# Designing a minibinder against a seed-plant ACB domain

A leucine on one of the target's helices marked the site, with binder side chains gathered around it. The target was an ACB domain-containing protein from seed plants (Spermatophyta), and the binder was a 74-residue miniprotein.

Target sequence: MALKEEFEEHVDKAKTLPESKLTDDNKLKLYGLYKQATGGSISDTTVPAMFDNLKEKAKWNAWKAVEWKSQEEARKDYITMVKQLLAAAAASSSR

Starting binder sequence: NLYDDGLSEEDRYYPIFAELLKELIENPDLSEDEIMDVAERLKSQFSSPILKEVFIGDAREIVEILRELRRAAQ

In silico complex, binder last:
């Protein structure tokens, strides 16, 4: 399976993660990797101002944290993180 | 959807940021480094690494504003 196709599959799988695995930190990390994998350069966006919405600032900063990654690395890391969260969720429900 | 939900730490963010602003009001002669030291201590109250980075970014913006105000006063 090509990396882009596998990435898109895991974007869909991430929608099935239970709320218990979607902490603020996990959601923001997945968002940052998603933007790095699919977005243009973060340098083309406006840096959030202090009084901007906290959620939007957090999302931008999550993307900023991974801006050094290539699109390919971001796709791989996104897939890995979703697999890990799905495995943790399955272990919790099965025993 | 997945990324549009609220943040669980949102109710804690602004009170902690207000603590930073209170320090600056009560100590108007703090250096830029001292301000960032206060911010580093306060950020430990968040569990999210991303919110820590948001907080430090906001603190840096405060430092930039104070730098300009201090230049204008000289």
């Amino acid at each position: 399976m090509a990396l882009k196709e596998e990435f898109e599959e895991h974007v869909d799988k991430a929608k099935t993660l239970p709320e218990s695995k979607l902490t603020d930190d996990n959601k923001l990390k997945l968002y940052g990797l998603y933007k790095q994998a699919t977005g243009g350069s973060i340098s083309d966006t406006t840096v959030p101002a202090m009084f901007d919405n906290l959620k939007e600032k957090a999302k931008w900063n999550a993307w900023k944290a991974v801006e050094w990654k290539s699109q390919e690395e971001a796709r791989k890391d996104y897939i890995t993180m979703v697999k890990q969260l799905l495995a943790a969720a399955a272990a919790s429900s099965s025993r | 959807n997945l990324y549009d939900d609220g943040l669980s730490e949102e109710d804690r963010y602004y009170p902690i940021f207000a603590e930073l602003l209170k320090e600056l009001i009560e100590n108007p002669d703090l250096s830029e480094d001292e301000i960032m030291d206060v911010a580093e201590r306060l950020k430990s109250q968040f569990s999210s690494p991303i919110l820590k980075e948001v907080f430090i970014g906001d603190a840096r913006e405060i430092v930039e504003i104070l730098r300009e105000l201090r230049r204008a006063a000289q």

All structures and outcomes here came from a structural model and remain unverified predictions. Each mutant was built on the running best and compared with it.

## The first helix and target Leu54

The first mutant changed binder Glu10 to Ile and Ser48 to Asn. Glu10 had rested against target Leu54, while Ser48 had grazed target Asp25 and Leu28. With both installed, the binder was predicted to be inferior. It could not be placed reliably on the target, and neither substitution could be blamed individually.

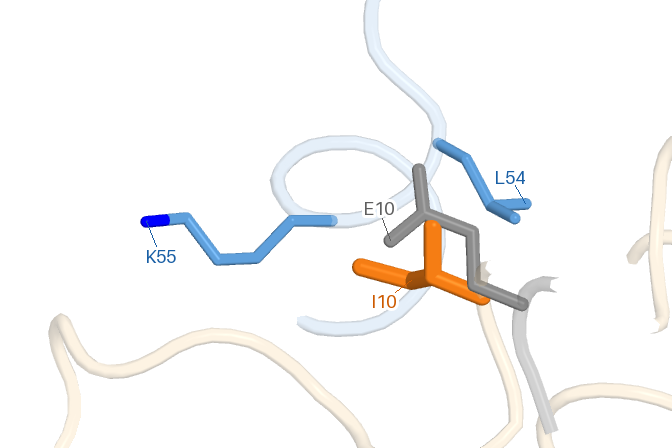
Binder Glu10 to Ile beside target Leu54 and Lys55, with the old side chain gray, the new one orange and target residues blue. Each close-up shows one of several predicted models, with close polar atoms joined by dashes; the text counts only contacts that most of the models share.

Binder Tyr13 also lay against target Leu54. For Tyr13 to Asn, the model expected binding to fall sharply. No dependable complex emerged, perhaps because a small polar amide could not replace a broad ring against the leucine.

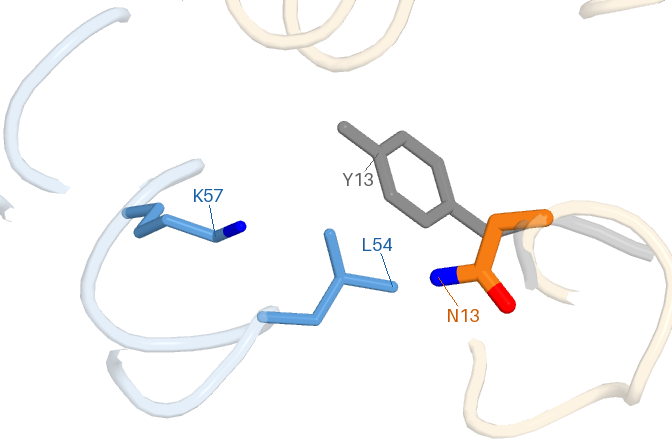
Binder Tyr13 to Asn, overlaid on the earlier design's pose, near target Leu54 and Lys57.

Next came binder Tyr14 to Glu with Lys43 to Ala. Tyr14 had touched target Leu54, whereas Lys43 had no regular partner on the target. Predicted engagement remained steady. Neither new residue made a lasting contact, although binder Tyr3 gained a backbone hydrogen bond to target Lys59. The ring at position 14 seemed dispensable, and the starting design remained the running best.

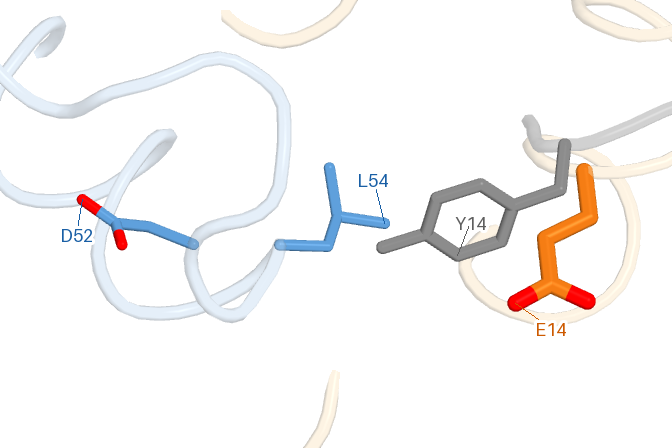
Binder Tyr14 to Glu near target Asp52 and Leu54.

Binder Glu10 to Gln was then examined alone, removing a charge beside target Leu54. Computed binding was essentially unaffected. Glutamine lay against the leucine as glutamate had, suggesting that the charge mattered little.

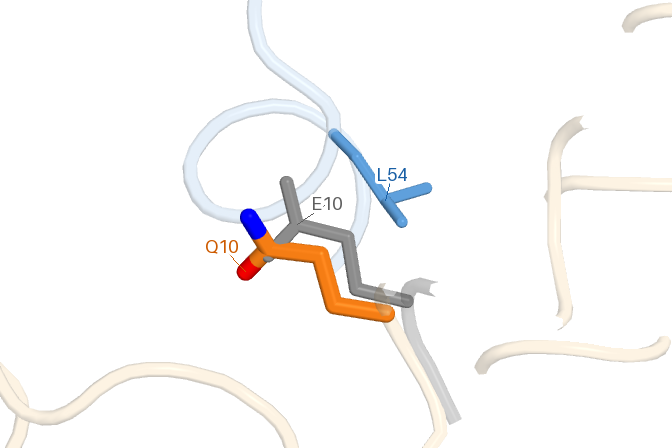
Binder Glu10 to Gln beside target Leu54.

Binder Tyr13 to Leu exchanged the ring touching target Leu54 for a branched aliphatic group. In the model, this mutant appeared to bind far less tightly, and its position was uncertain. Hydrophobicity alone was evidently insufficient, so tyrosine's reach, flat shape or hydroxyl probably mattered.

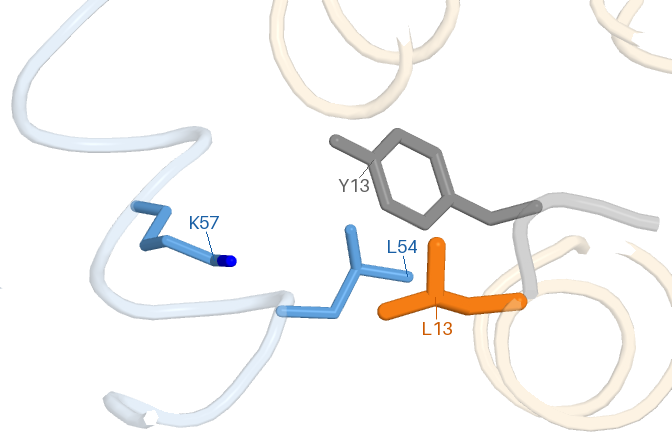
Binder Tyr13 to Leu near target Leu54 and Lys57.

## The N-terminal loop and the contacts around target Met50

One mutant combined binder Tyr3 to Trp, Tyr13 to Glu and Phe17 to Met. Tyr3 had nestled against target Leu30 and Tyr31 and hydrogen-bonded to target Tyr78; Tyr13 had met target Leu54, and Phe17 target Met50. With these installed, the binder was expected to be poorer. It had no trustworthy placement. Losing Tyr13 could have sufficed, leaving the other substitutions hard to judge.

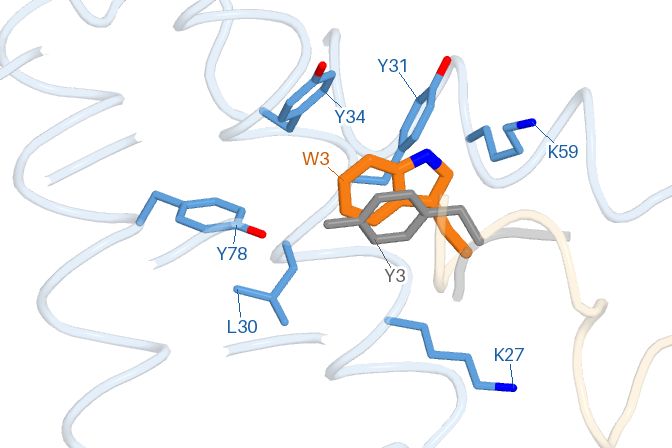
Binder Tyr3 to Trp among target Leu30, Tyr31, Tyr34 and Tyr78.

Binder Leu7 to Ile and Ser48 to Arg were then joined with Tyr13 to Leu. Leu7 had contacted target Asp24 and Leu28, Ser48 had skimmed target Asp25 and Leu28, and Tyr13 had covered target Leu54. The model expected binding to drop steeply and offered no reliable arrangement. Leu13 alone had done similar damage, and its companions did not rescue it.

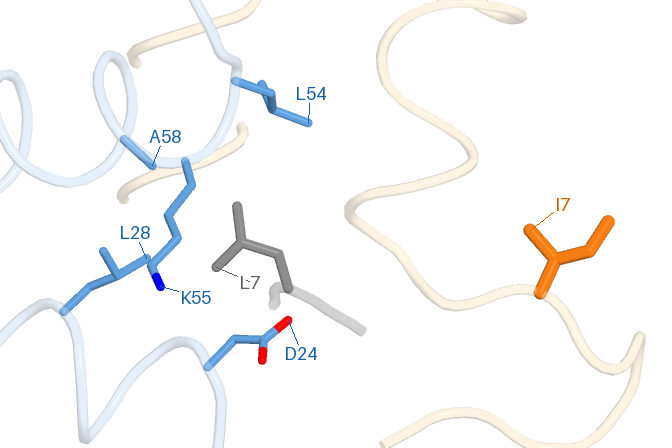
Binder Leu7 to Ile, overlaid on the earlier design's pose, near target Asp24, Leu28 and Lys55.

Binder Phe17 to Lys was paired with Gly57 to Ser. Phe17 had leaned on target Met50, while Gly57 had no consistent target contact. Predicted engagement faded, and the docking became uncertain. A charged lysine was plausibly a poor neighbour for methionine, although the serine might also have disturbed the binder's own packing.

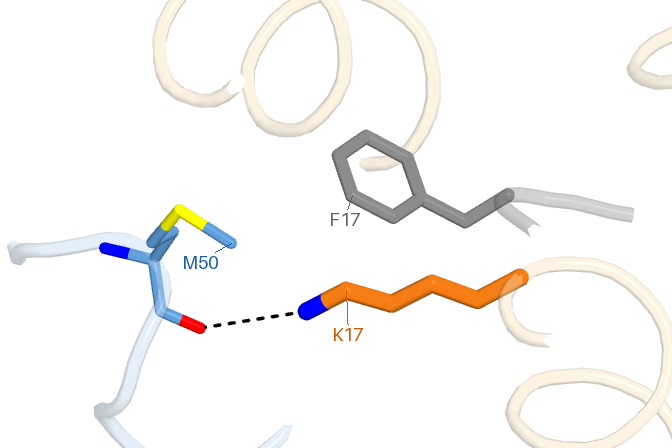
Binder Phe17 to Lys beside target Met50.

Binder Asp4 to Ser and Tyr13 to His were examined together. Asp4 had formed a backbone hydrogen bond to target Lys55 and a salt bridge with target Lys59, and Tyr13 had touched target Leu54. Computed binding was diminished, with no credible complex to inspect. The lost charge, the smaller and more polar ring, or both could have been responsible.

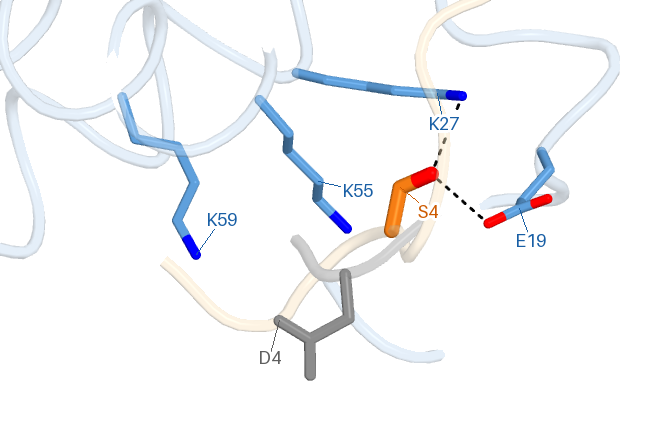
Binder Asp4 to Ser near target Lys55 and Lys59.

Binder Asp58 to Glu lengthened a side chain that sat against target Met50 and formed a salt bridge with target Lys57. The mutant appeared to bind less tightly in the model, which could not settle its placement. Since the charge was preserved, the extra methylene probably spoiled the local fit.

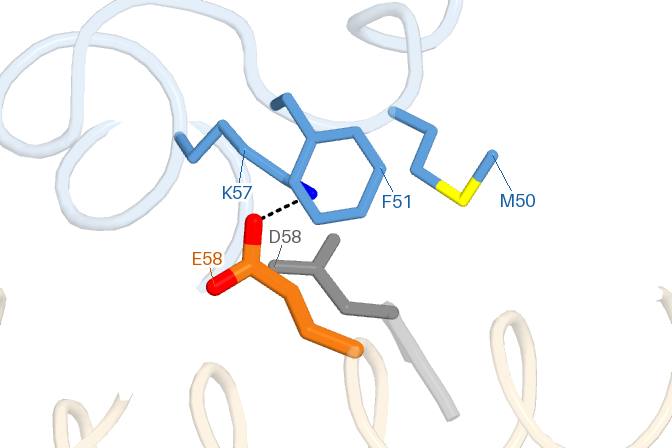
Binder Asp58 to Glu near target Met50, Phe51 and Lys57.

## From target Leu54 to the tyrosine cluster

Binder Glu10 to Gly removed the side chain that lay along target Leu54. With glycine installed, the binder was predicted to be equivalent. It only brushed the leucine, so this contact apparently contributed little. The earlier setback with Ile10 thus more likely reflected isoleucine's branched shape or the accompanying Asn48.

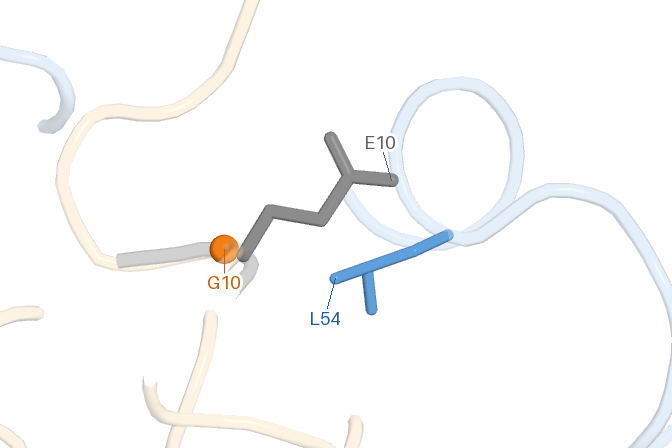
Binder Glu10 to Gly beside target Leu54.

Binder Leu2 to Val came with Tyr3 to His. Leu2 had lightly touched target Ala14 and Lys27; Tyr3 had contacted target Leu30, Tyr31 and Tyr78. For this pair, the model expected binding to hold. Val2 met target Leu22, and binder Asp5 settled against target Lys27. His3 lay among target Leu30, Tyr31, Tyr34 and Tyr78 and kept the hydrogen bond to Tyr78, suggesting that another polar ring could serve. The pair was not adopted at this stage.

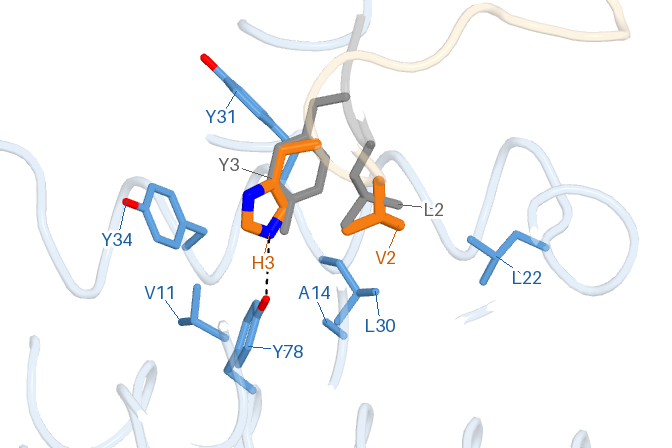
Binder Tyr3 to His and Leu2 to Val near target Leu22, Tyr31, Tyr34 and Tyr78.

Another mutant combined binder Tyr3 to Leu with Val54 to Gln. Tyr3 had occupied the target's tyrosine cluster, while the binder's Val54 had fitted against target Lys57, Ala58 and Asn61. Predicted engagement faded markedly, and no convincing complex formed. Leucine could not hydrogen-bond to target Tyr78, and glutamine brought length and polarity to a compact contact; either might explain the loss.

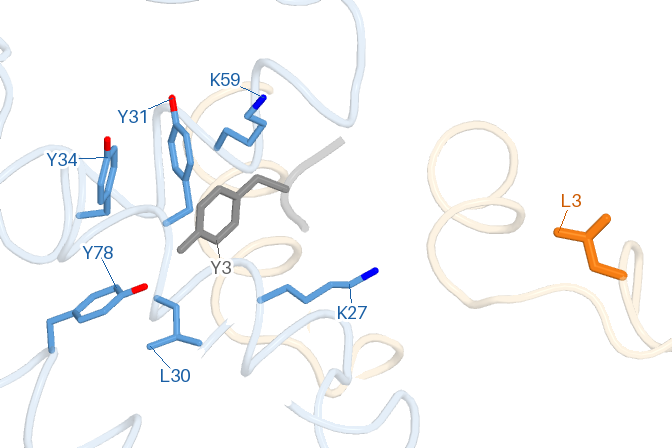
Binder Tyr3 to Leu, overlaid on the earlier design's pose, among target Leu30, Tyr31, Tyr34 and Tyr78.

## The surface from target Glu19 to Leu28

Binder Asp5 to Met and Gly6 to Pro were examined together. Both original residues had grazed target Lys27 and Lys55, and Gly6 also target Asp24. Computed binding was enhanced, and this mutant became the running best. Met5 lay against target Glu19 and Lys27, while Pro6 made only light contacts. Methionine may have covered the nonpolar stems of those charged side chains, and proline may have stiffened the loop, but their contributions were not separated.

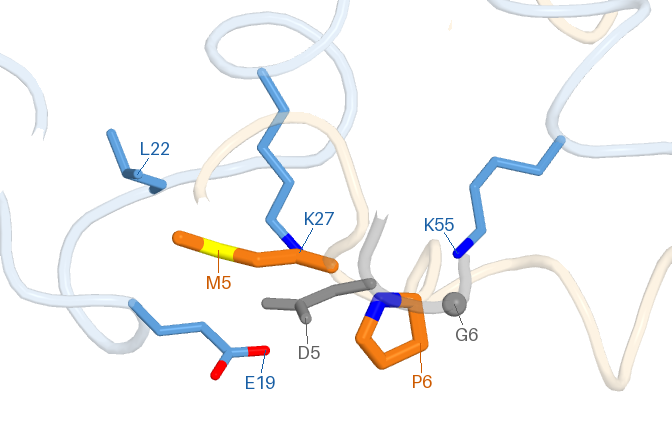
Binder Asp5 to Met and Gly6 to Pro near target Glu19, Leu22, Lys27 and Lys55.

Binder Pro49 to Glu altered the start of the third helix, where proline had only skimmed target Asp25. The modelled binder appeared to bind much more tightly, and the substitution was carried forward. Glu49 formed a backbone hydrogen bond to target Asp25, which also gained hydrogen bonds from binder Ser48 and the backbone of binder Ile50.

Proline lacks an amide hydrogen, so replacing it probably let the target's aspartate cap the exposed NH groups at the beginning of the helix. This would explain how an acidic residue could help beside another acid: the useful part was its backbone.

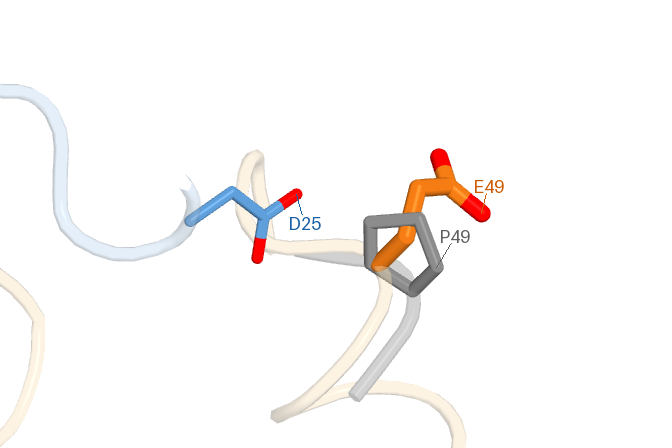
Binder Pro49 to Glu beside target Asp25.

Binder Glu9 to Arg, Ile50 to Gln and Glu61 to Val followed as one mutant. Glu9 had made a backbone hydrogen bond to target Asp24 despite their like charges. Ile50 had bonded to target Asp25 and rested against target Leu28, Ala58 and Ala62, while Glu61 had touched target Met50 and hydrogen-bonded to its backbone. With these installed, the binder was predicted to be far inferior and could not be docked reliably. Any relief of repulsion was presumably outweighed by lost hydrophobic packing or hydrogen bonding.

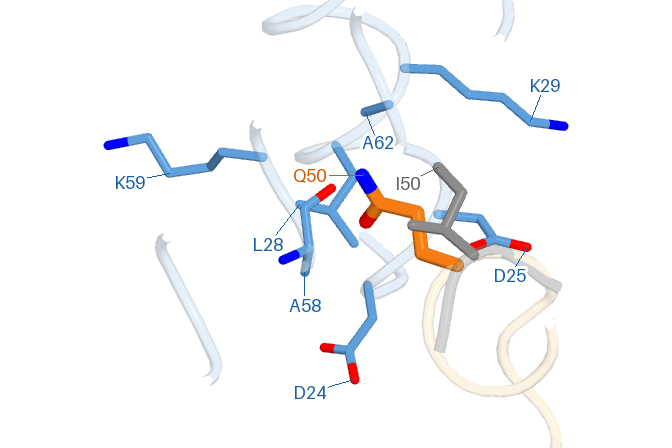
Binder Ile50 to Gln, overlaid on the earlier design's pose, near target Asp25, Leu28, Ala58 and Ala62.

## The helices and the N-terminal loop together

Binder Tyr13 to Ile was paired with Glu49 to Ala, changing residues that met target Leu54 and Asp25, respectively. The model expected binding to fall greatly. Ile13 still touched the leucine, and Ala49 kept the backbone hydrogen bond. Elsewhere, however, binder Met5 lost target Glu19, binder Ile50 lost target Ala62, and binder Leu51 lost target Leu54. Given the earlier results, removing Tyr13 was the likelier cause, though a role for the glutamate side chain could not be excluded.

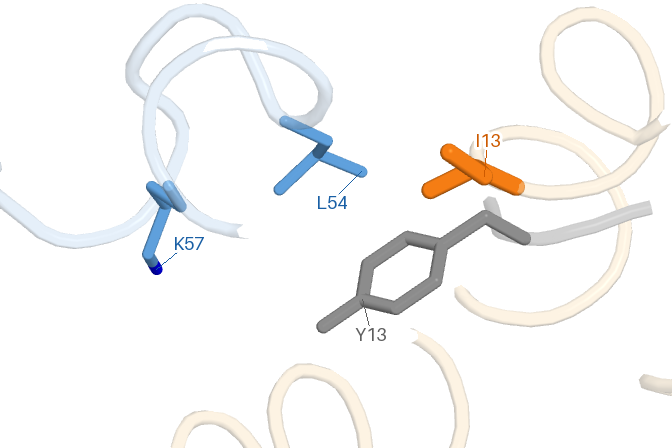
Binder Tyr13 to Ile near target Leu54 and Lys57.

Binder Leu2 to Val and Tyr3 to His returned, now with Arg12 to Tyr. In the running best, Leu2 had brushed target Ala14, Leu22, Lys27 and Leu30. Tyr3 had contacted target Leu30, Tyr31 and Tyr34, with hydrogen bonds to target Tyr78 and, through the backbone, Lys59. Arg12 had no stable target contact. Predicted engagement intensified, and all three substitutions were kept.

Val2 rested against target Ala14 and Lys15, and His3 lay among the target's tyrosines, still bonded to Tyr78. Tyr12 made no lasting target contact, and binder Asp4 came near the like-charged target Glu56. These contacts did not clearly explain the gain, which could have involved Tyr12 indirectly or the pair's new context.

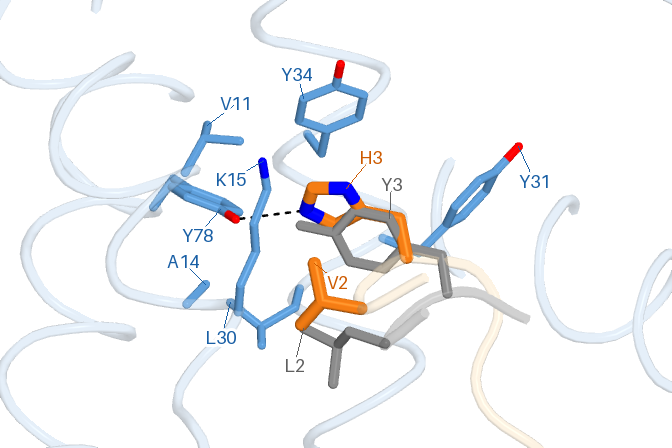
Binder Tyr3 to His and Leu2 to Val near target Ala14, Lys15, Tyr31, Tyr34 and Tyr78.

## The whole interface

That mutant was the best overall, carrying Val2, His3, Met5, Pro6, Tyr12 and Glu49. Its interface was modelled with confidence, and it was predicted to bind far better than the starting design.

Final binder sequence: NVHDMPLSEEDYYYPIFAELLKELIENPDLSEDEIMDVAERLKSQFSSEILKEVFIGDAREIVEILRELRRAAQ

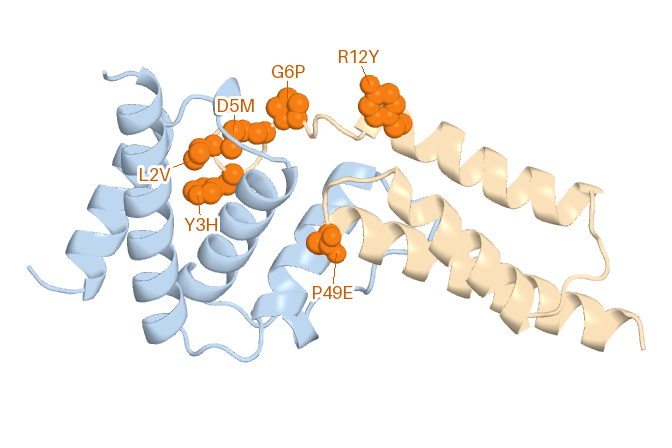
The final complex, with the target pale blue, the binder pale orange and side chains that differ from the start as orange spheres.

The predictions favored tyrosine at binder position 13 against target Leu54, the short aspartate at 58 beside target Lys57, and a free backbone NH at 49 facing target Asp25. In the binder's loop, they favored Met5 with Pro6 near target Glu19 and Lys27, and a hydrogen-bonding ring, histidine or tyrosine, at position 3 by target Tyr78. Binder positions 10 and 14 were more forgiving.

Less directly, since these were changed only in combinations, the predictions supported keeping hydrophobic side chains at binder positions 7, 17, 50 and 54. The same held for binder Asp4 by the target's lysines, Ser48 by target Asp25 and Glu61 by target Met50. They argued against replacing binder Tyr13, lengthening Asp58 or restoring proline at 49, and, more tentatively, against putting polar side chains into the hydrophobic contacts.